Engineer: A phenylalanine on a strand, among tryptophans and charged side chains, marks this site on the DUF402 domain-containing protein of Serinibacter salmoneus.

The target sequence: MEWRFCGMFNYRLQSAVPDDRWLGWIDEGEARRRFHVPGERLTLVPPVDEATGIVPFFITVTPREHPSFTVSRQEAVAPGVGVVTSQSWWRHAEEGDRLFQHIAEVWEFGEYNPELPVAAHRAVRRWDAFNNEDGTGRVEEHDLVAKTFTKARRMDVPVADLYLPVPAWGEWESLV

The starting minibinder: MINIDYYEILEGIENGKYPIEPFDKKLAEEILKDYIPVMQIIHDGYVFTVFYRPEDGSIVILSVPADDYNEDNVVDF

Predicted structure:
Amino acid sequence: MEWRFCGMFNYRLQSAVPDDRWLGWIDEGEARRRFHVPGERLTLVPPVDEATGIVPFFITVTPREHPSFTVSRQEAVAPGVGVVTSQSWWRHAEEGDRLFQHIAEVWEFGEYNPELPVAAHRAVRRWDAFNNEDGTGRVEEHDLVAKTFTKARRMDVPVADLYLPVPAWGEWESLV
Amino acid sequence: MINIDYYEILEGIENGKYPIEPFDKKLAEEILKDYIPVMQIIHDGYVFTVFYRPEDGSIVILSVPADDYNEDNVVDF
């Protein structure tokens, strides 16, 4: 099965935005054109996992001369039904031809209720990490039920583990 | 403590319910005269800082592209 490309992937539909020339499914040639063009939209979509009926992740590109990448990982809550449980933002590092993970976000979901649409299935807790290349950063923990949050500074971000090489076209799994 | 519902704000952002402006230091200083920062949301390639005015419950939002995020282009709260 082949990778697919679109302007925007709607994980609730497990598909590109329907009936839209800009946001819908596109071919590889158009995807390659968009990849370096600021203002364009591009999402890299791996093959559906046959066991779950969902894609295990998708990669949102921010097109520009040196693109950045957002990796969204899904977990199946039912056959063909997924939720995004983590996102990682990878931008070009200050030095070198490499990417740095400057933002990471993790979601904890409550019990799945199949009597409700997937849009009604909401997270109960969220963690955000904001990382700087100098080893400083911030972690936020949000209790989405209690509607409270805490923030903590970090002076010990393990930055050596937060770099990846810039992928060549088609080497998308190296970001996951 | 001000308890704001994350999903209500996210839905409002998606539906264009709130004024959203690119972050600007002078604009942020003006907003802080009457508004309190209450939440940051990372959505659709942006970091949104949500501001709440206690007097009337209104919401305004400042945005930064997530790729350009750093501590100098958000309100610290």

Analyst: Structures and outcomes here are all computed rather than measured. Each trial mutates the incumbent, the best binder so far.

Engineer: Binder Tyr7 rests against target Arg122 and hydrogen-bonds to target Ala123's backbone. Verdict on Y7F?

Analyst: Strongly detrimental, as predicted. No reliable pose emerges, perhaps because phenylalanine lacks the bonding hydroxyl.

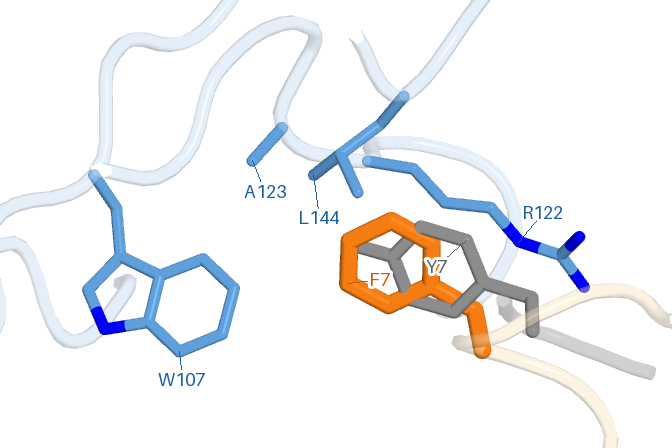
Y7F, old side chain gray and new orange, with target Arg122 and Ala123 in blue. Throughout, dashed lines are the polar contacts of just the one model drawn; only those that persist from model to model count as bonds in the text.

Engineer: I4F/Y7E changes that tyrosine and binder Ile4, which grazes target Lys147. Would it bind better or worse?

Analyst: Far worse in the prediction, with no dependable placement. Losing the aromatic ring may contribute.

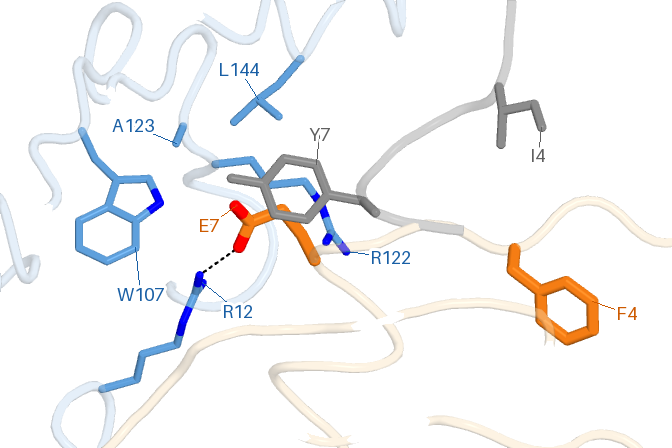
I4F/Y7E with target Trp107, Arg122 and Leu144.

Engineer: Binder Ile42 nestles among target Trp89, Glu105 and Phe130. Does I42M reduce affinity?

Analyst: Yes, predicted affinity drops sharply, and docking becomes uncertain. That spot may need a compact, branched side chain.

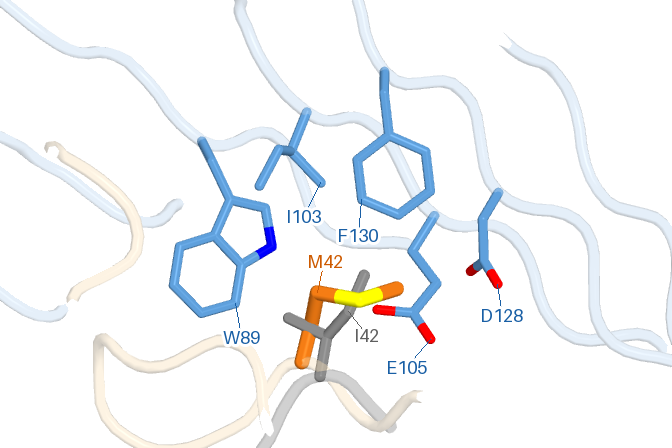
I42M with target Trp89, Glu105 and Phe130.

Engineer: Which way would Y7E alone, replacing the ring beside target Arg122, move binding?

Analyst: Steeply downward, as modelled, with no settled pose. Glutamate could pair with arginine, but apparently cannot replace the ring.

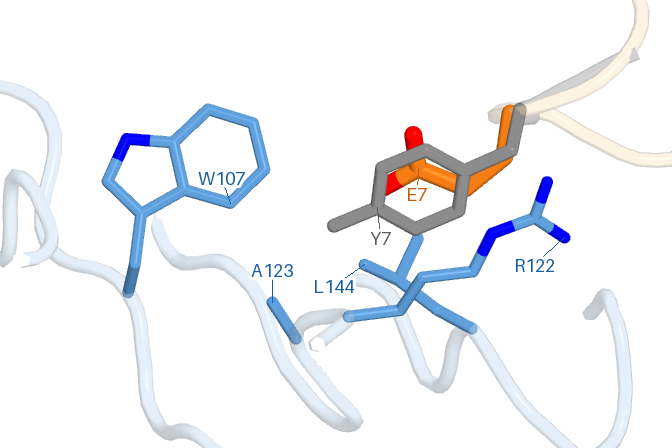
Y7E laid onto the earlier pose, with target Arg122 and Ala123.

Engineer: Binder Tyr6 contacts target Trp107, Arg126 and Leu144; binder Glu71 pairs with target Arg153; binder Phe77 meets target Phe149 and Lys151. Does Y6Q/E71K/F77M attach better?

Analyst: No, it is expected to attach far less well, and its placement is unclear. Lost aromatic packing or the reversed charge could be responsible.

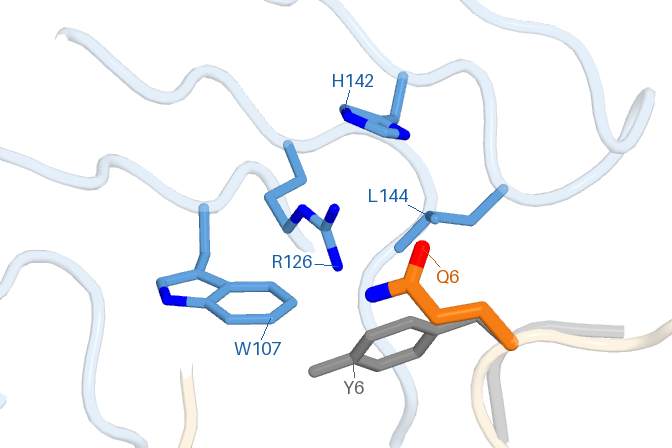
Y6Q laid onto the earlier pose, with target Trp107, Arg126 and Leu144.

Engineer: Binder Gln40 hydrogen-bonds to target Arg138 and has a backbone bond with target Arg126. Verdict on I4F/Y7E/Q40L?

Analyst: Strongly detrimental in the prediction, leaving no trustworthy pose. Y7E alone does the same, so it may suffice. The starting design remains the incumbent.

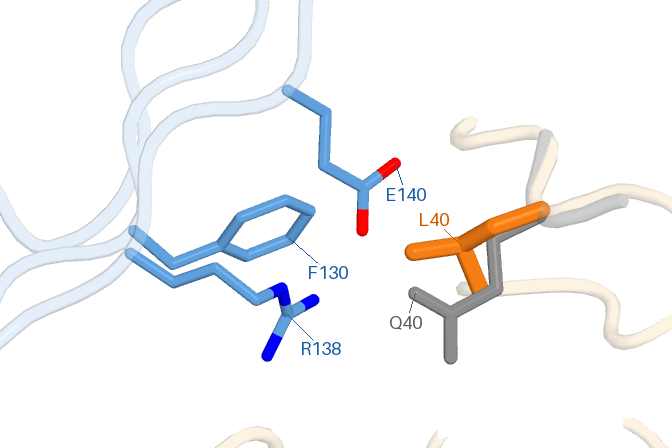
Q40L laid onto the earlier pose, with target Phe130, Arg138 and Glu140.

Engineer: Would I4F/Q40L, changing the same residues near target Lys147 and Arg138, bind better or worse?

Analyst: Better, as computed, and it becomes the incumbent. Binder Leu40 keeps the backbone bond and leans on target Phe130, while binder Phe4 only grazes the target. Binder Asp5 and Asp76 gain salt bridges to target Lys147 and Arg138, respectively. Leucine's nonpolar packing is the likelier cause, though the mutations are not separated.

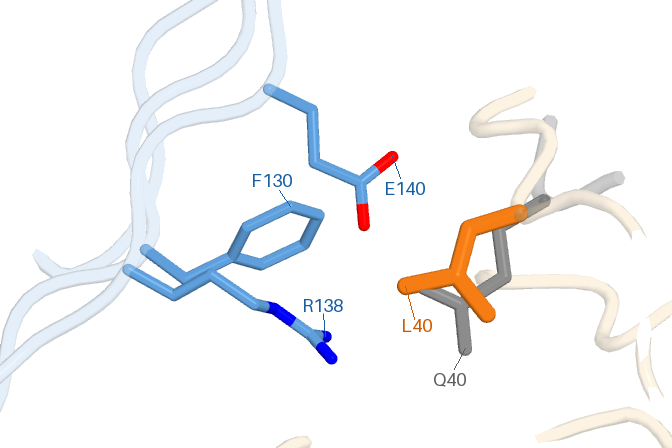
Q40L with target Phe130, Arg138 and Glu140.

Engineer: Binder Tyr7 still bonds to target Ala123. Does Y7F reduce affinity in this incumbent?

Analyst: Yes, predicted affinity falls. The ring contacts target Arg122 and Leu144, which seemingly does not repay the lost hydrogen bond here.

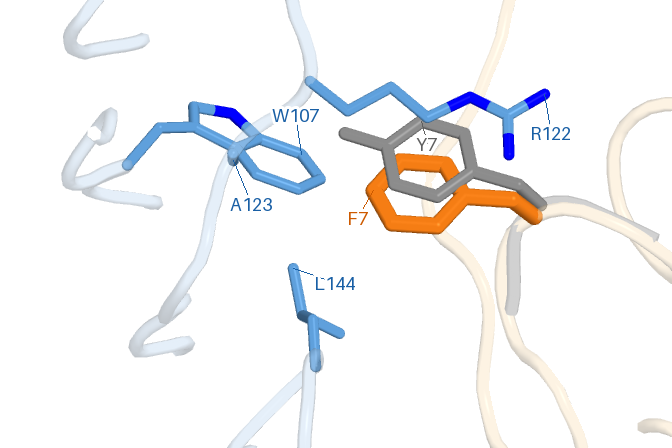
Y7F with target Arg122, Ala123 and Leu144.

Engineer: Binder Asp5 forms a salt bridge with target Lys147. Which way would D5W move binding?

Analyst: Far downward, as modelled. Tryptophan touches the lysine but cannot pair with its charge. Distant contacts with target Arg153 and Phe149 also go, suggesting the binder shifts.

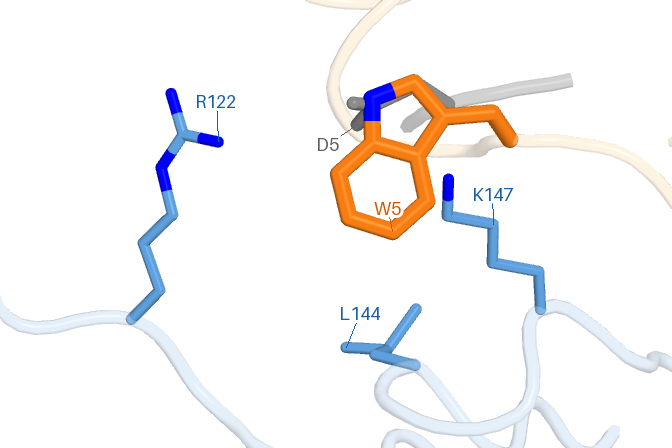
D5W with target Arg122, Leu144 and Lys147.

Engineer: Binder Ile42 and Ala66 both touch target Trp89, and the alanine has a backbone bond with target His102. Does I42Y/A66N attach better?

Analyst: No, far less well by prediction, with no convincing pose. Either larger side chain might crowd the tryptophan.

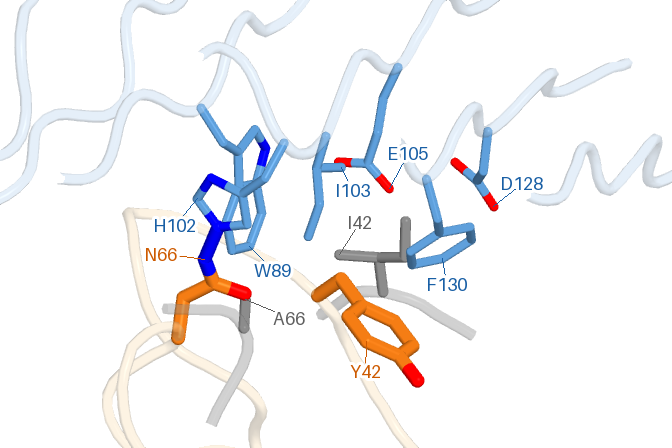
I42Y/A66N with target Trp89, His102 and Phe130.

Engineer: F4V/M39R/A66G changes that alanine, binder Phe4 near target Lys147, and binder Met39, which lacks a consistent contact. Verdict?

Analyst: Strongly detrimental, as computed. The pose is unresolved, so contacts cannot explain it, though glycine might loosen the loop.

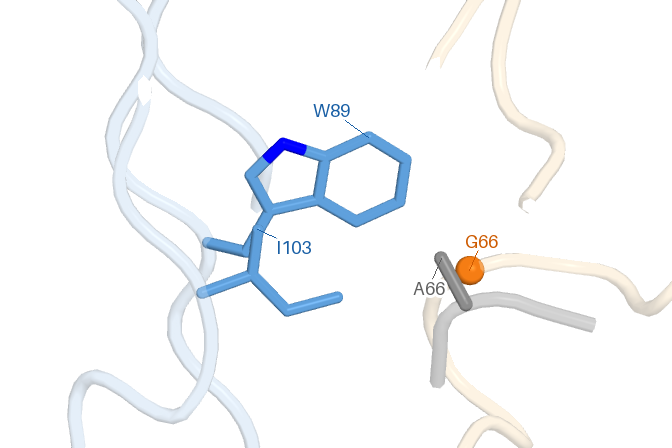
A66G with target Trp89 and Ile103.

Engineer: Binder Val74, in a loop, just brushes target Arg138. Would V74D bind better or worse?

Analyst: Better in the prediction, so it is carried forward. Aspartate forms salt bridges with target Arg138, Lys151 and Arg153. Matching this positive cluster probably outweighs the bridges that binder Asp5 and Asp76 lose.

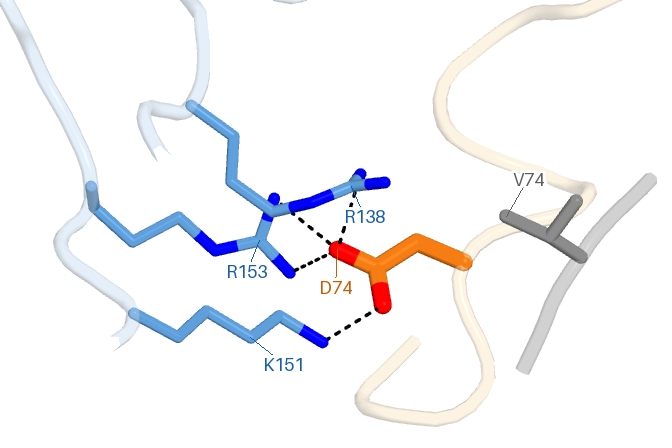
V74D with target Arg138, Lys151 and Arg153.

Engineer: Binder Ile2 has no lasting contact, binder Tyr7 bonds to target Ala123, and binder Val38 skims target Phe149. Does I2E/Y7F/V38F reduce affinity?

Analyst: No, it raises predicted affinity, and all three mutations join the incumbent. Binder Phe38 lies against target Phe149, and its strand neighbours Pro37 and Met39 engage target Lys151 and His142. Binder Phe7 contacts target Arg122 and Leu144, while binder Glu2 hardly reaches target Lys147. Since Y7F alone loses twice, improved strand packing is a plausible but unproven cause.

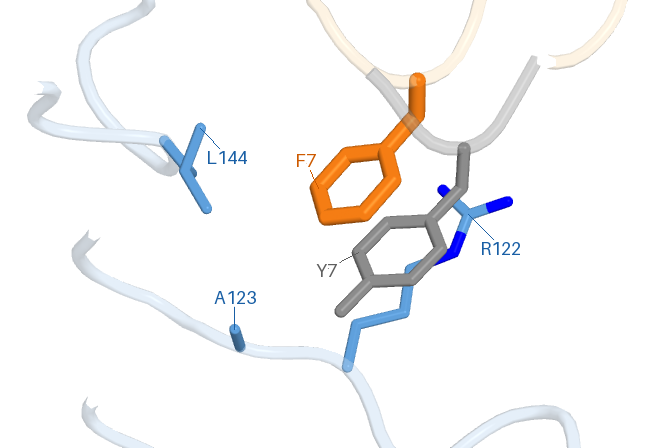
Y7F with target Arg122, Ala123 and Leu144.

Engineer: Binder Tyr69 rests on target Phe130 and has a backbone bond with target Arg91. Which way would Y69F move binding?

Analyst: Downward, as modelled. Both contacts survive, but binder Ala66 leaves target Trp89 and binder Asp68 loses its bridge to target Arg64. The hydroxyl may help position this loop.

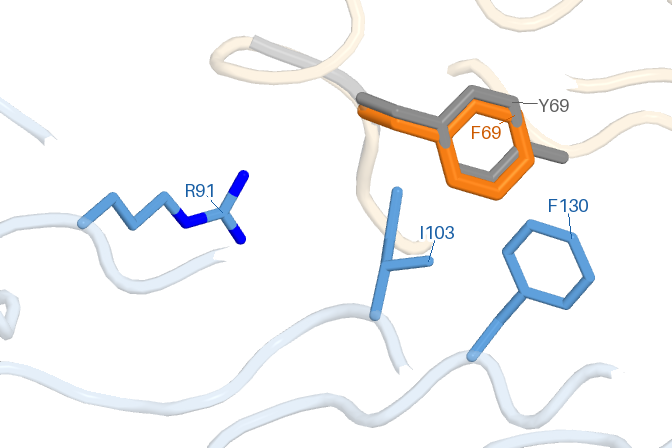
Y69F with target Arg91, Ile103 and Phe130.

Engineer: Binder Phe7 touches target Arg122 and Leu144; binder Leu40 touches target Phe130, Arg138 and Glu140. Does F7Y/L40Q attach better?

Analyst: No, it is expected to attach far less well. Hydrogen bonds to target Ala123 and Arg138 return, but leucine's packing goes, along with neighbouring strand contacts. Tyrosine wins the earlier single comparisons, so suspicion falls on glutamine.

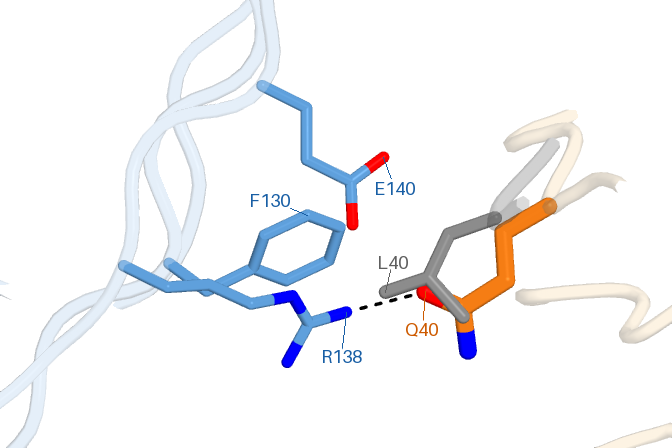
L40Q with target Phe130, Arg138 and Glu140.

Engineer: F7E/F38V/Y69F alters the rings against target Arg122, Phe149 and Phe130, respectively. Verdict?

Analyst: Strongly detrimental by prediction. Binder Glu7 finds no stable partner, binder Val38 makes only glancing contact, and binder Tyr6 leaves target Trp107. Binder Phe69 adds contact with target Ile103, but the lost packing probably dominates.

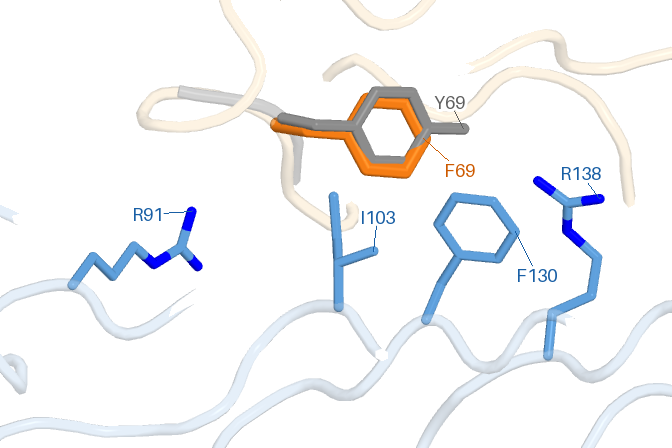
Y69F with target Arg91, Ile103, Phe130 and Arg138.

Engineer: Binder Tyr6 sits against target Trp107; binder Glu71 touches target Asn132, near the like-charged Asp134; binder Asp76 bridges target Arg138 and Lys151. Would Y6L/E71Q/D76A bind better or worse?

Analyst: Far worse, as computed. Leucine misses the tryptophan and alanine forfeits both bridges. Glutamine removes the repulsion and gains a backbone bond with target Asn132, apparently too little compensation.

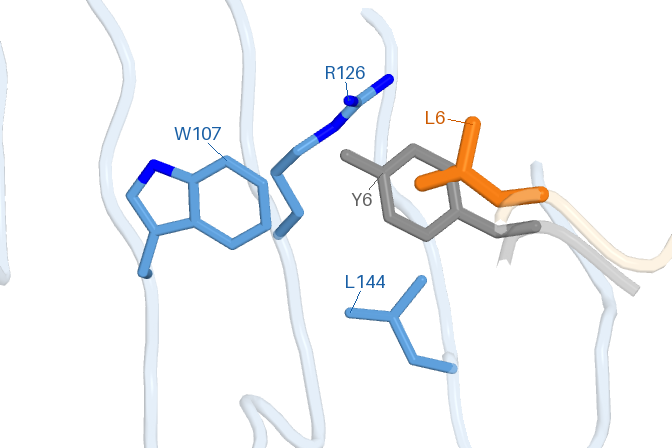
Y6L with target Trp107, Arg126 and Leu144.

Engineer: Binder Leu40 lies among target Phe130, Arg138 and Glu140. Does L40E reduce affinity?

Analyst: Yes, predicted affinity declines. Glutamate gains a bridge to target Lys151 but leaves target Phe130 and sits beside target Glu140's negative charge. Neighbouring strand contacts vanish as they do with glutamine, suggesting that leucine helps seat the strand.

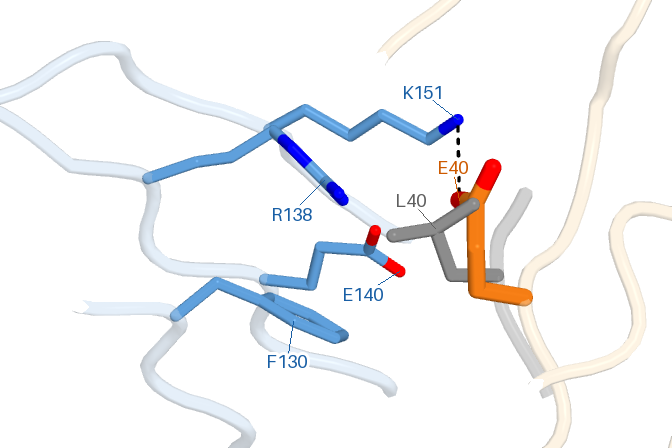
L40E with target Phe130, Glu140 and Lys151.

Engineer: Which design is best overall?

Analyst: The incumbent carrying I2E/I4F/Y7F/V38F/Q40L/V74D. It is predicted to bind far better than the start, with a confidently modelled interface.

Its sequence: MENFDYFEILEGIENGKYPIEPFDKKLAEEILKDYIPFMLIIHDGYVFTVFYRPEDGSIVILSVPADDYNEDNDVDF

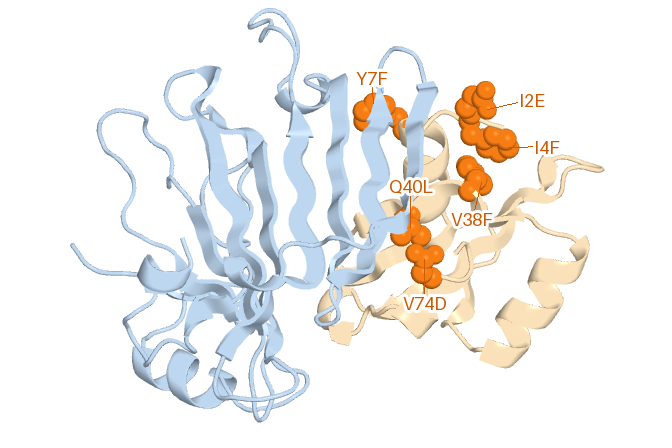
The final complex, target pale blue and binder pale orange, with side chains that differ from the start as orange spheres.

Engineer: What does this target want from a binder?

Analyst: The predictions favor nonpolar side chains along the binder's second strand: Phe38 against target Phe149, Leu40 against target Phe130, and a compact Ile42 beside target Trp89. On the binder's first helix, they favor aromatic rings at positions 6 and 7, facing target Trp107, Arg122 and Leu144. Tyrosine beats phenylalanine at binder position 7 when compared alone, although the best design carries phenylalanine.

In the binder's loops, they favor Tyr69, probably a small Ala66, and aspartates at 5, 74 and probably 76, facing target Lys147, Arg138 and Lys151. They disfavor glutamate at binder position 7, polar residues at 40, longer or bulkier ones at 42, and tryptophan at 5. The preferences at binder positions 6, 38, 66 and 76 rest on combined mutations and are less certain.